The target is an ABM domain-containing protein from Acetobacter.

Target sequence: MSEEITVVAFVKAKPGAEQQVADAMKGCVAPTRQEAGNLSYVPQKDQDDPQTFVFVERWVSRQSLNEHMETPHFKAMIASVQDLLDAPVTVHVLKPLAGV

Starting nanobody, numbered sequentially along its chain: DVQLVESGGGLVQAGGSLRVSCAASGRSIRKYVIGWFRQAPGKEREFVAAIVPIEGKTYYADSVKGRFTISRDSAKNTVYLQMNSLKPEDTAVYYCAASWIYSEEMIYSERLYQYWGQGTQVTVSS

This is the structural model for those sequences.
């Protein structure tokens, strides 16, 4: 309950690589949602910047996120896009502000 | 995958300086977070420093601030840790680590880093 986390992960594709990045992100959805610690996992694209994609995720705990990053499907997704990105994947691990 | 090999360790007298290097192969480290960790005998491995692919952005453990400088040479695919004003307490095996994920919150944690070198021994005599 208080261990649940929201994760926002920014993925910046190189110009011209946007579709390849989007496809790789989509390929990671089904296996991630099968992980016991995953509560939701939704890749999204920025409506104003075609290079920007965002995973919006919920996990039961930080440990669940750590385990996700060790899975074959996560590693495969990262390997497929590493040379297609303009920036490292930037991850924010979040909790609600107090009182909300 | 990226492979990391540390070098430049050795024996140095207290107050001295030493530069250790982390040479990467397999992939360019330009877009990776690179960290240095160290482990003294009988202690847990601890964060030392990190450099991120944001110009001028570095992180240091409080115990090394002002004495150690991390830097990157992308042309040589190498990260350096310049260690000045060395103390016996700096004696440890120094490990280089890499992550394709940047998180300011997680930068200090071993768990952020997916790739690790074998380590290089630094011994500071009194």
């Amino acid at each position: 309950m208080s261990e649940e986390i929201t994760v926002v992960a920014f993925v910046k594709a190189k110009p011209g690589a946007e579709q390849q990045v989007a496809d790789a992100m989509k390929g990671c959805v089904a296996p991630t949602r099968q992980e016991a610690g995953n509560l939701s996992y939704v890749p999204q694209k920025d409506q104003d910047d075609p290079q920007t994609f965002v995973f919006v995720e919920r996990w039961v705990s930080r440990q669940s996120l750590n385990e996700h990053m060790e899975t074959p499907h996560f590693k495969a997704m990262i390997a497929s896009v590493q040379d297609l990105l303009d920036a490292p994947v930037t991850v924010h691990v979040l909790k609600p502000l107090a009182g909300v | 995958d990226v492979q990391l090999v540390e070098s430049g360790g050795g024996l140095v007298q207290a107050g001295g300086s030493l530069r250790v290097s982390c040479a990467a192969s397999g992939r360019s480290i330009r877009k990776y977070v690179i960290g240095w960790f160290r482990q003294a005998p009988g202690k847990e491995r601890e964060f030392v420093a990190a450099i991120v692919p944001i110009e001028g952005k570095t992180y240091y453990a409080d115990s090394v601030k002002g004495r150690f400088t991390i830097s990157r040479d992308s042309a040589k695919n190498t990260v350096y840790l310049q260690m000045n004003s060395l103390k016996p307490e700096d004696t440890a095996v120094y490990y280089c680590a890499a992550s394709w994920i940047y998180s300011e919150e997680m930068i200090y944690s071993e768990r952020l880093y997916q790739y690790w070198g074998q380590g290089t021994q630094v011994t500071v005599s009194s």

Every structure and binding outcome here is a prediction, with no experimental measurement behind it.

## Mutant 1: E105W

The swap E105W, in the nanobody's CDR3 loop, scores below the starting design. The glutamate forms a salt bridge with R62 on a target helix, while the tryptophan version cannot be placed reliably on the target. A bulky, neutral ring is probably a poorer neighbor for that arginine than an acid is. The starting sequence remains the working design.

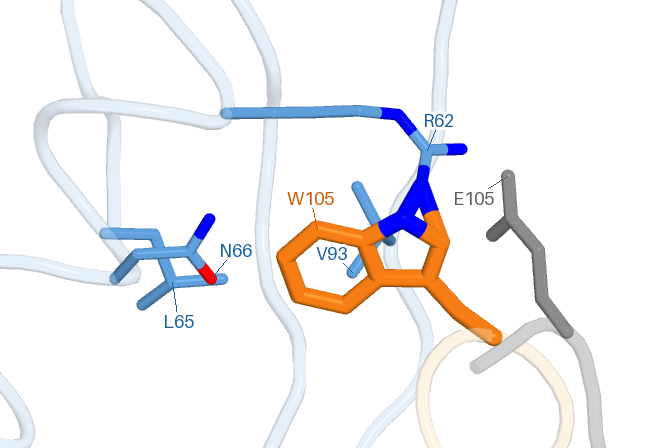
E105W near target R62, L65, N66 and V93, with the old side chain in gray, the new one in orange and target residues in blue. Here and below, any dashes link polar atoms that lie close in one sampled model; only those that persist from model to model count as bonds in the text.

## Mutant 2: R27L, I101V, Y102F, S103I

With R27L, I101V, Y102F and S103I, the nanobody is far less likely to bind, by the model. In the working design, R27 of CDR1 pairs with target D83, I101 rests against target M69, F74 and V91, and Y102 and S103 hydrogen-bond to the target's backbone. The mutant's position is uncertain. Lost charge and altered packing are plausible causes, but no swap can be singled out.

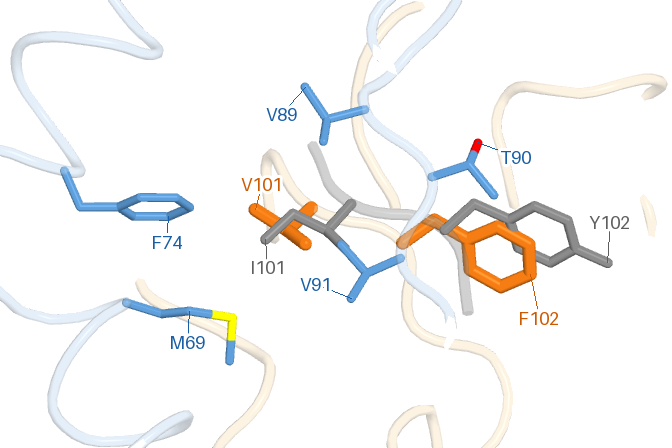
Y102F and I101V with target M69, F74, V89 and V91.

## Mutant 3: S109V

S109V scores below the working design. This CDR3 serine makes no consistent contact with the target, and the valine version yields no trustworthy complex, so the contacts leave the drop unexplained.

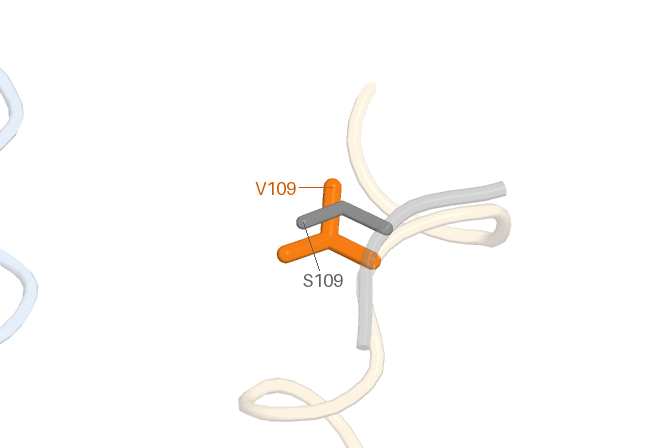
S109V, with no target residue close enough to be drawn.

## Mutant 4: R27L, K31D, P53I, S103L

The model finds the combination of R27L, K31D, P53I and S103L less likely to bind. Originally, binder K31 and S103 hydrogen-bond to the backbone of target L85 and V91, respectively, and P53 of CDR2 leans on target P88. No dependable arrangement emerges for the mutant. Making CDR1 more negative near target D83 and D86 may hurt, though the other swaps could contribute.

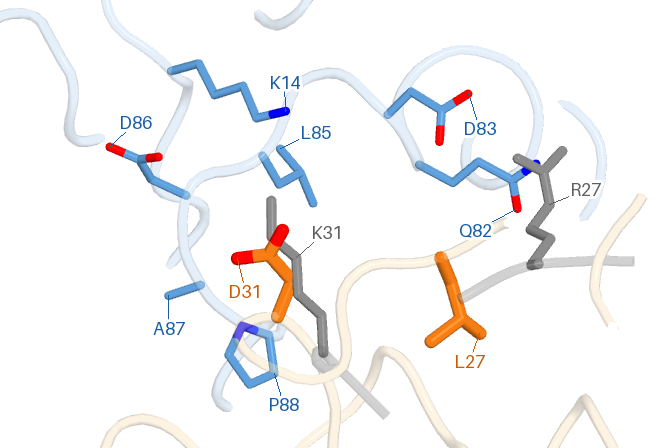
K31D and R27L near target K14, Q82, D83, L85 and D86.

## Mutant 5: Y102Q

On its own, Y102Q scores below the working design. Glutamine keeps the backbone-to-backbone hydrogen bonds with target V89 and V91. Elsewhere, binder M106 gains contact with target V93, while binder W100 loses target F74. Since the backbone pairing survives, the ring itself seems to matter, perhaps by steadying the loop.

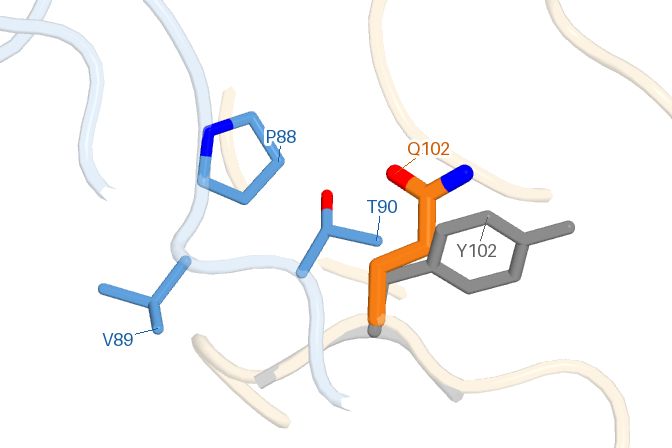
Y102Q beside target P88, V89 and T90.

## Mutant 6: R27K, I101T, Y102R, S103N

Together, R27K, I101T, Y102R and S103N score far below the working design. The model cannot settle on a placement, so the new contacts are unknown. Lysine preserves the positive charge that faces target D83, but threonine brings a hydroxyl to where I101 meets target M69, F74 and V91, and arginine replaces the ring at 102. This stretch may have become too polar for so greasy a surface.

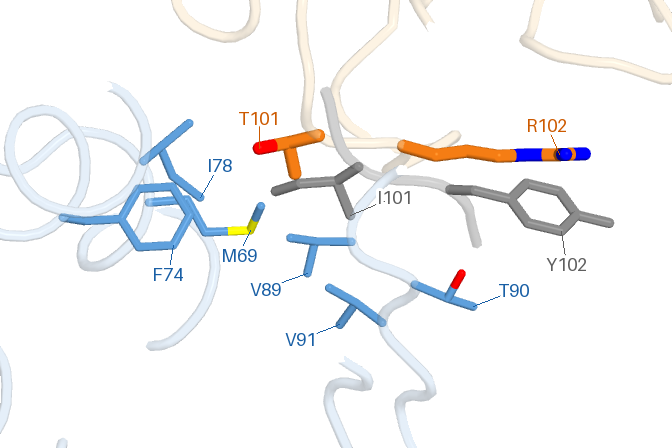
I101T and Y102R with target M69, F74, I78, V89 and V91.

## Mutant 7: Y115W

Y115W scores above the working design and takes its place. The CDR3 tyrosine only grazes target Q82, whereas the broader tryptophan lies against it. Binder W100 trades target F74 for Q82 and L85, and binder I101 reaches target I78. Binder K31 loses its bond to target L85 but also escapes the like charge of target K14. Closer packing along this helix may explain the gain.

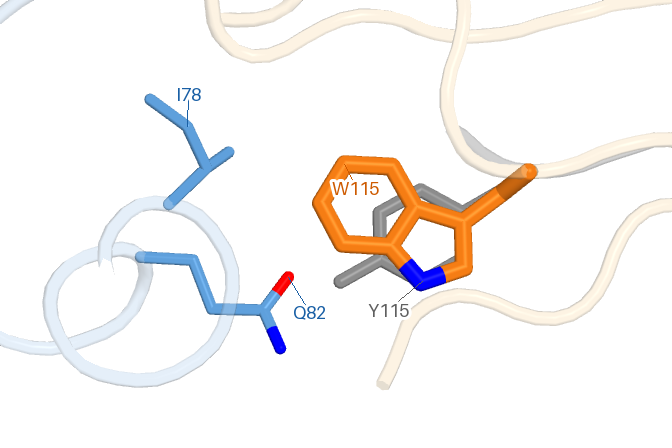
Y115W near target I78 and Q82, with the old binder laid onto the new pose.

## Mutant 8: W100F

Adding W100F makes the nanobody far more likely to bind, by the model, and the swap carries forward. Phenylalanine retains the tryptophan's contacts with target I78, Q82, L85, A87 and P88, keeps the backbone bond to V89, and also reaches V81. The smaller, wholly nonpolar ring probably seats better in this hydrophobic hollow. Binder K31 now bonds to the backbone of target Q82 and L85, although it is near K14 again.

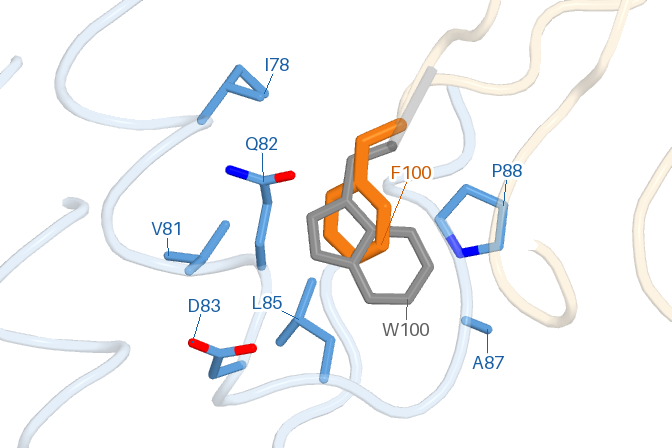
W100F among target I78, V81, Q82, L85, A87 and P88.

## Mutant 9: K31N, Y32F, F100Y, Y102N

The mutant carrying K31N, Y32F, F100Y and Y102N scores far below the working design. It has no reliable bound structure, and every swap is a suspect. The binder loses the lysine that reaches target L85 and D86, the hydroxyl of Y32 beside target Q82, and the ring resting on target P88. F100Y may also push a hydroxyl into the hydrophobic hollow.

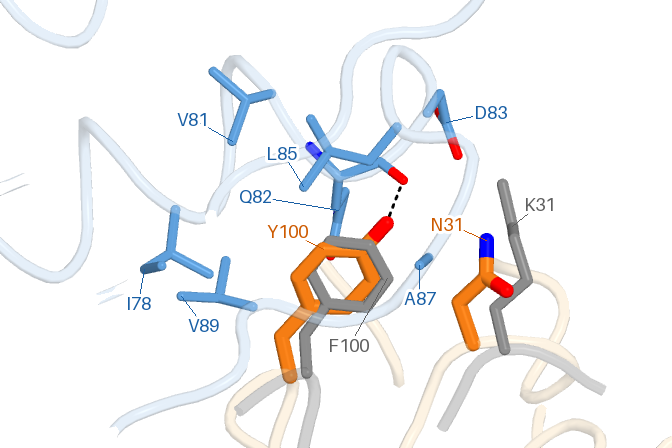
F100Y and K31N with target I78, V81, Q82 and L85.

## Mutant 10: M106L, Y108G, R111S, W115Y

Combining M106L, Y108G, R111S and W115Y scores above the working design, and all four are kept. Where methionine touches target M69 and V91, L106 touches R62, M69 and V93. S111 keeps the arginine's contact with target N66, adds M69 and hydrogen-bonds to E70. The restored Y115 now hydrogen-bonds to target Q82, while position 108 has no lasting contact before or after.

Binder E105 also gains a backbone hydrogen bond with target R62, and binder Q114 meets target I78. Smaller side chains may let CDR3 settle closer to the helices, but no single swap can take the credit.

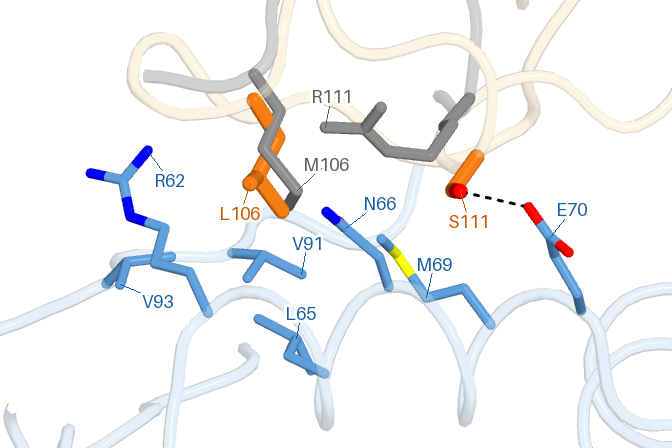
M106L and R111S with target R62, N66, M69, E70 and V93.

## Mutant 11: R30K

R30K scores about level with the working design and is not kept. Neither side chain engages the target consistently, which probably makes this charge-preserving CDR1 swap easy to tolerate.

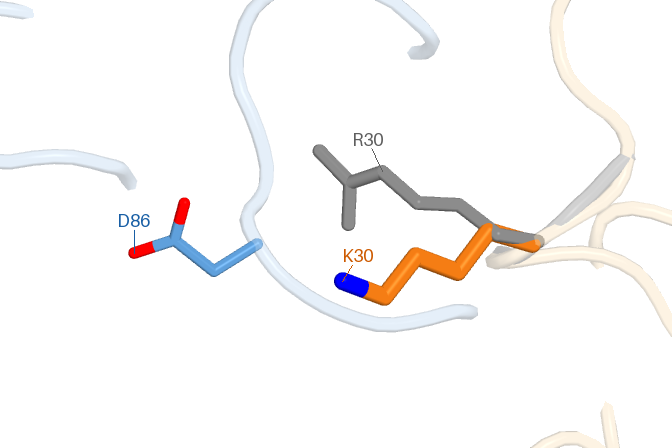
R30K with target D86.

## Mutant 12: Y102F

By the model, Y102F is about as likely to bind as the working design, which keeps its tyrosine. Phenylalanine preserves the packing on target P88 and the backbone bonds to V89 and V91, and binder S111 adds a bond to the backbone of target N66. Set beside Y102Q, this suggests that the ring matters and the hydroxyl is dispensable.

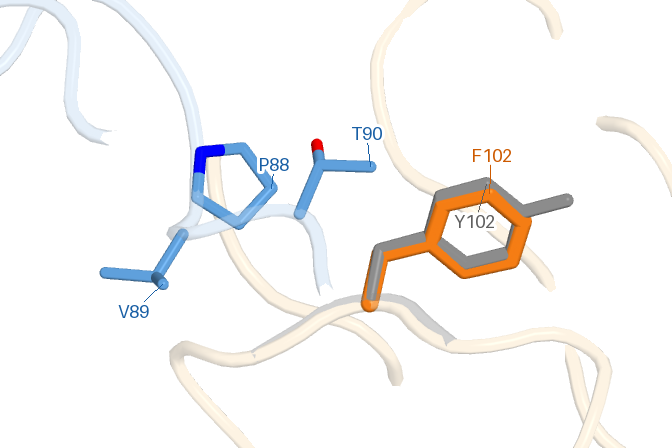
Y102F beside target P88, V89 and T90.

## Mutant 13: Y32F, F100L, E105D, S109R

Y32F, F100L, E105D and S109R leave the mutant scoring far below the working design. F32 lets go of target Q82, and L100 misses target V81, A87 and P88, all of which F100 reaches. D105 forms a salt bridge with target R62, while R109 touches target N66 without the serine's hydrogen bond. Binder S111 also loses its bond to target E70. An underfilled hollow and lost hydrogen bonds plausibly outweigh the new salt bridge.

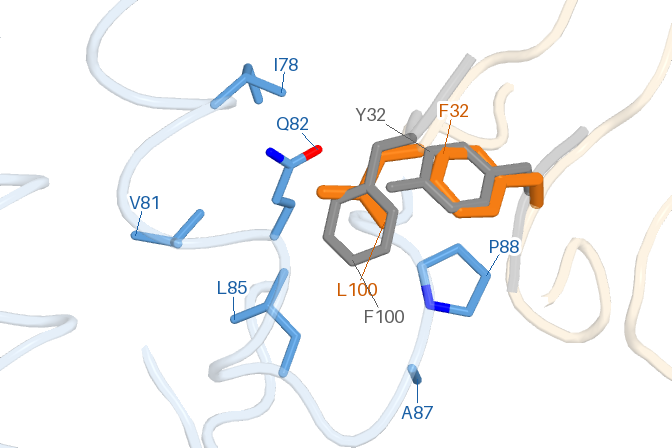
F100L and Y32F with target I78, V81, Q82, L85, A87 and P88.

## Mutant 14: P53V

P53V scores roughly even with the working design, so proline stays. Valine gives up the contact with target P88, while small shifts elsewhere may compensate: binder K31 bonds to the backbone of target Q82, binder L106 reaches target L65, and binder F100 trades packing on target A87 for V89.

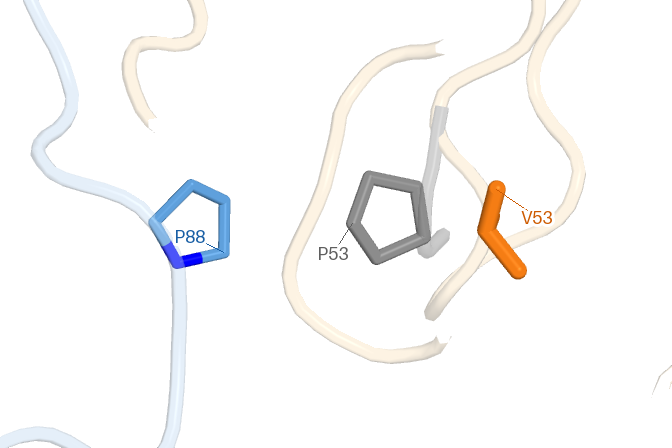
P53V next to target P88.

## Mutant 15: Y102W, S103F, L106W, Y115I

The swaps Y102W, S103F, L106W and Y115I make binding far less likely, by the model. No credible complex emerges. Binder Y102, S103 and L106 already lie against target P88, V91 and V93, respectively, so larger rings could crowd the backbone pairing. Isoleucine also lacks the hydroxyl that Y115 can offer target Q82. These effects cannot be separated here.

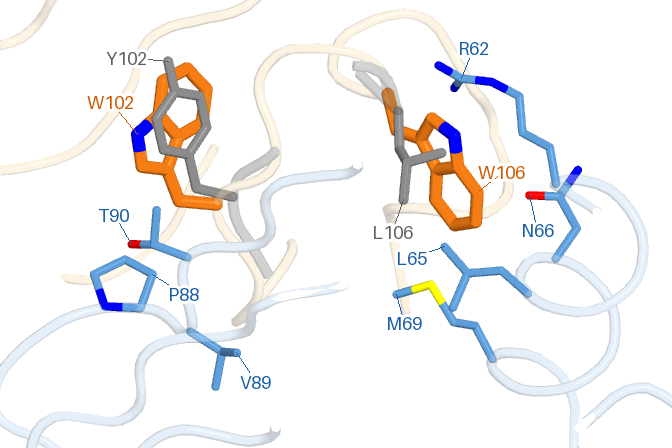
L106W and Y102W with target R62, L65, M69, P88 and V89.

## Mutant 16: Y32V

With Y32V, the nanobody scores below the working design. Tyrosine both touches and hydrogen-bonds to target Q82, whereas the short valine makes no stable contact. Binder K31 also loses its bond to target L85 and its packing on D86, and binder P53 leaves target P88. The tyrosine may therefore help hold its neighbors in place.

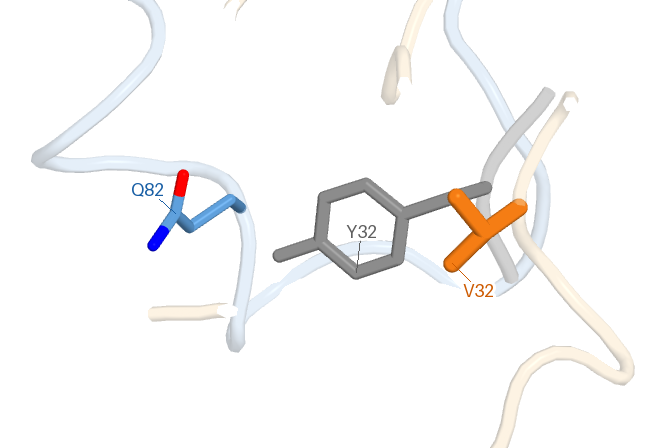
Y32V with target Q82.

## What this target wants

The best design is mutant 10, which scores far above the start and has a confidently predicted interface. It carries W100F, M106L, Y108G and R111S, with position 115 back at tyrosine.

Final sequence: DVQLVESGGGLVQAGGSLRVSCAASGRSIRKYVIGWFRQAPGKEREFVAAIVPIEGKTYYADSVKGRFTISRDSAKNTVYLQMNSLKPEDTAVYYCAASFIYSEELIGSESLYQYWGQGTQVTVSS

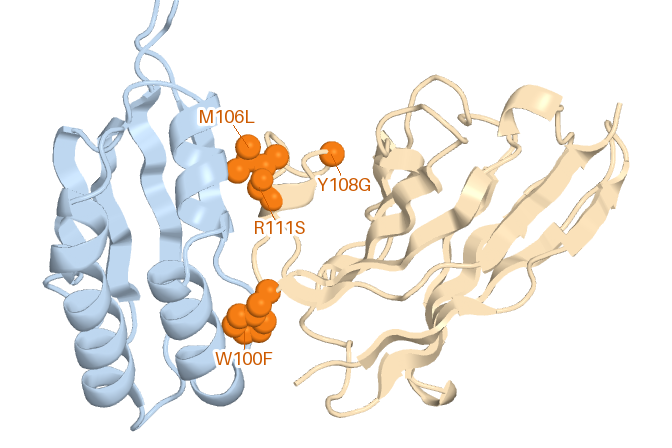
The final complex, with the target in pale blue, the binder in pale orange and side chains that differ from the start as orange spheres.

The predictions favor a CDR3 that pairs its backbone with target V89 and V91 and covers the hydrophobic surface alongside. The clearest preference is phenylalanine at binder position 100, in the hollow around target I78, V81 and L85. Next to it, the best design has isoleucine at 101 against target F74 and I78, an aromatic ring at 102 over target P88, and a small serine at 103. Leucine at 106 and serine at 111 extend the interface along the target helix from R62 to E70, though they are supported only as part of a group.

Around that core, the model favors polar partners: binder Y32 and Y115 bond to target Q82, binder R27 and K31 pair with target D83 and D86, and binder E105 sits by target R62. Tryptophan also suits 115 in an earlier design, and R30K, P53V and Y102F are tolerated.

The predictions argue against losing the ring at 32 or 102, and against tryptophan at 105 or valine at 109. Less certainly, since those swaps come in groups, they also disfavor stripping positive charge from CDR1, making positions 100 and 101 more polar, and crowding 103 and 106 with large rings.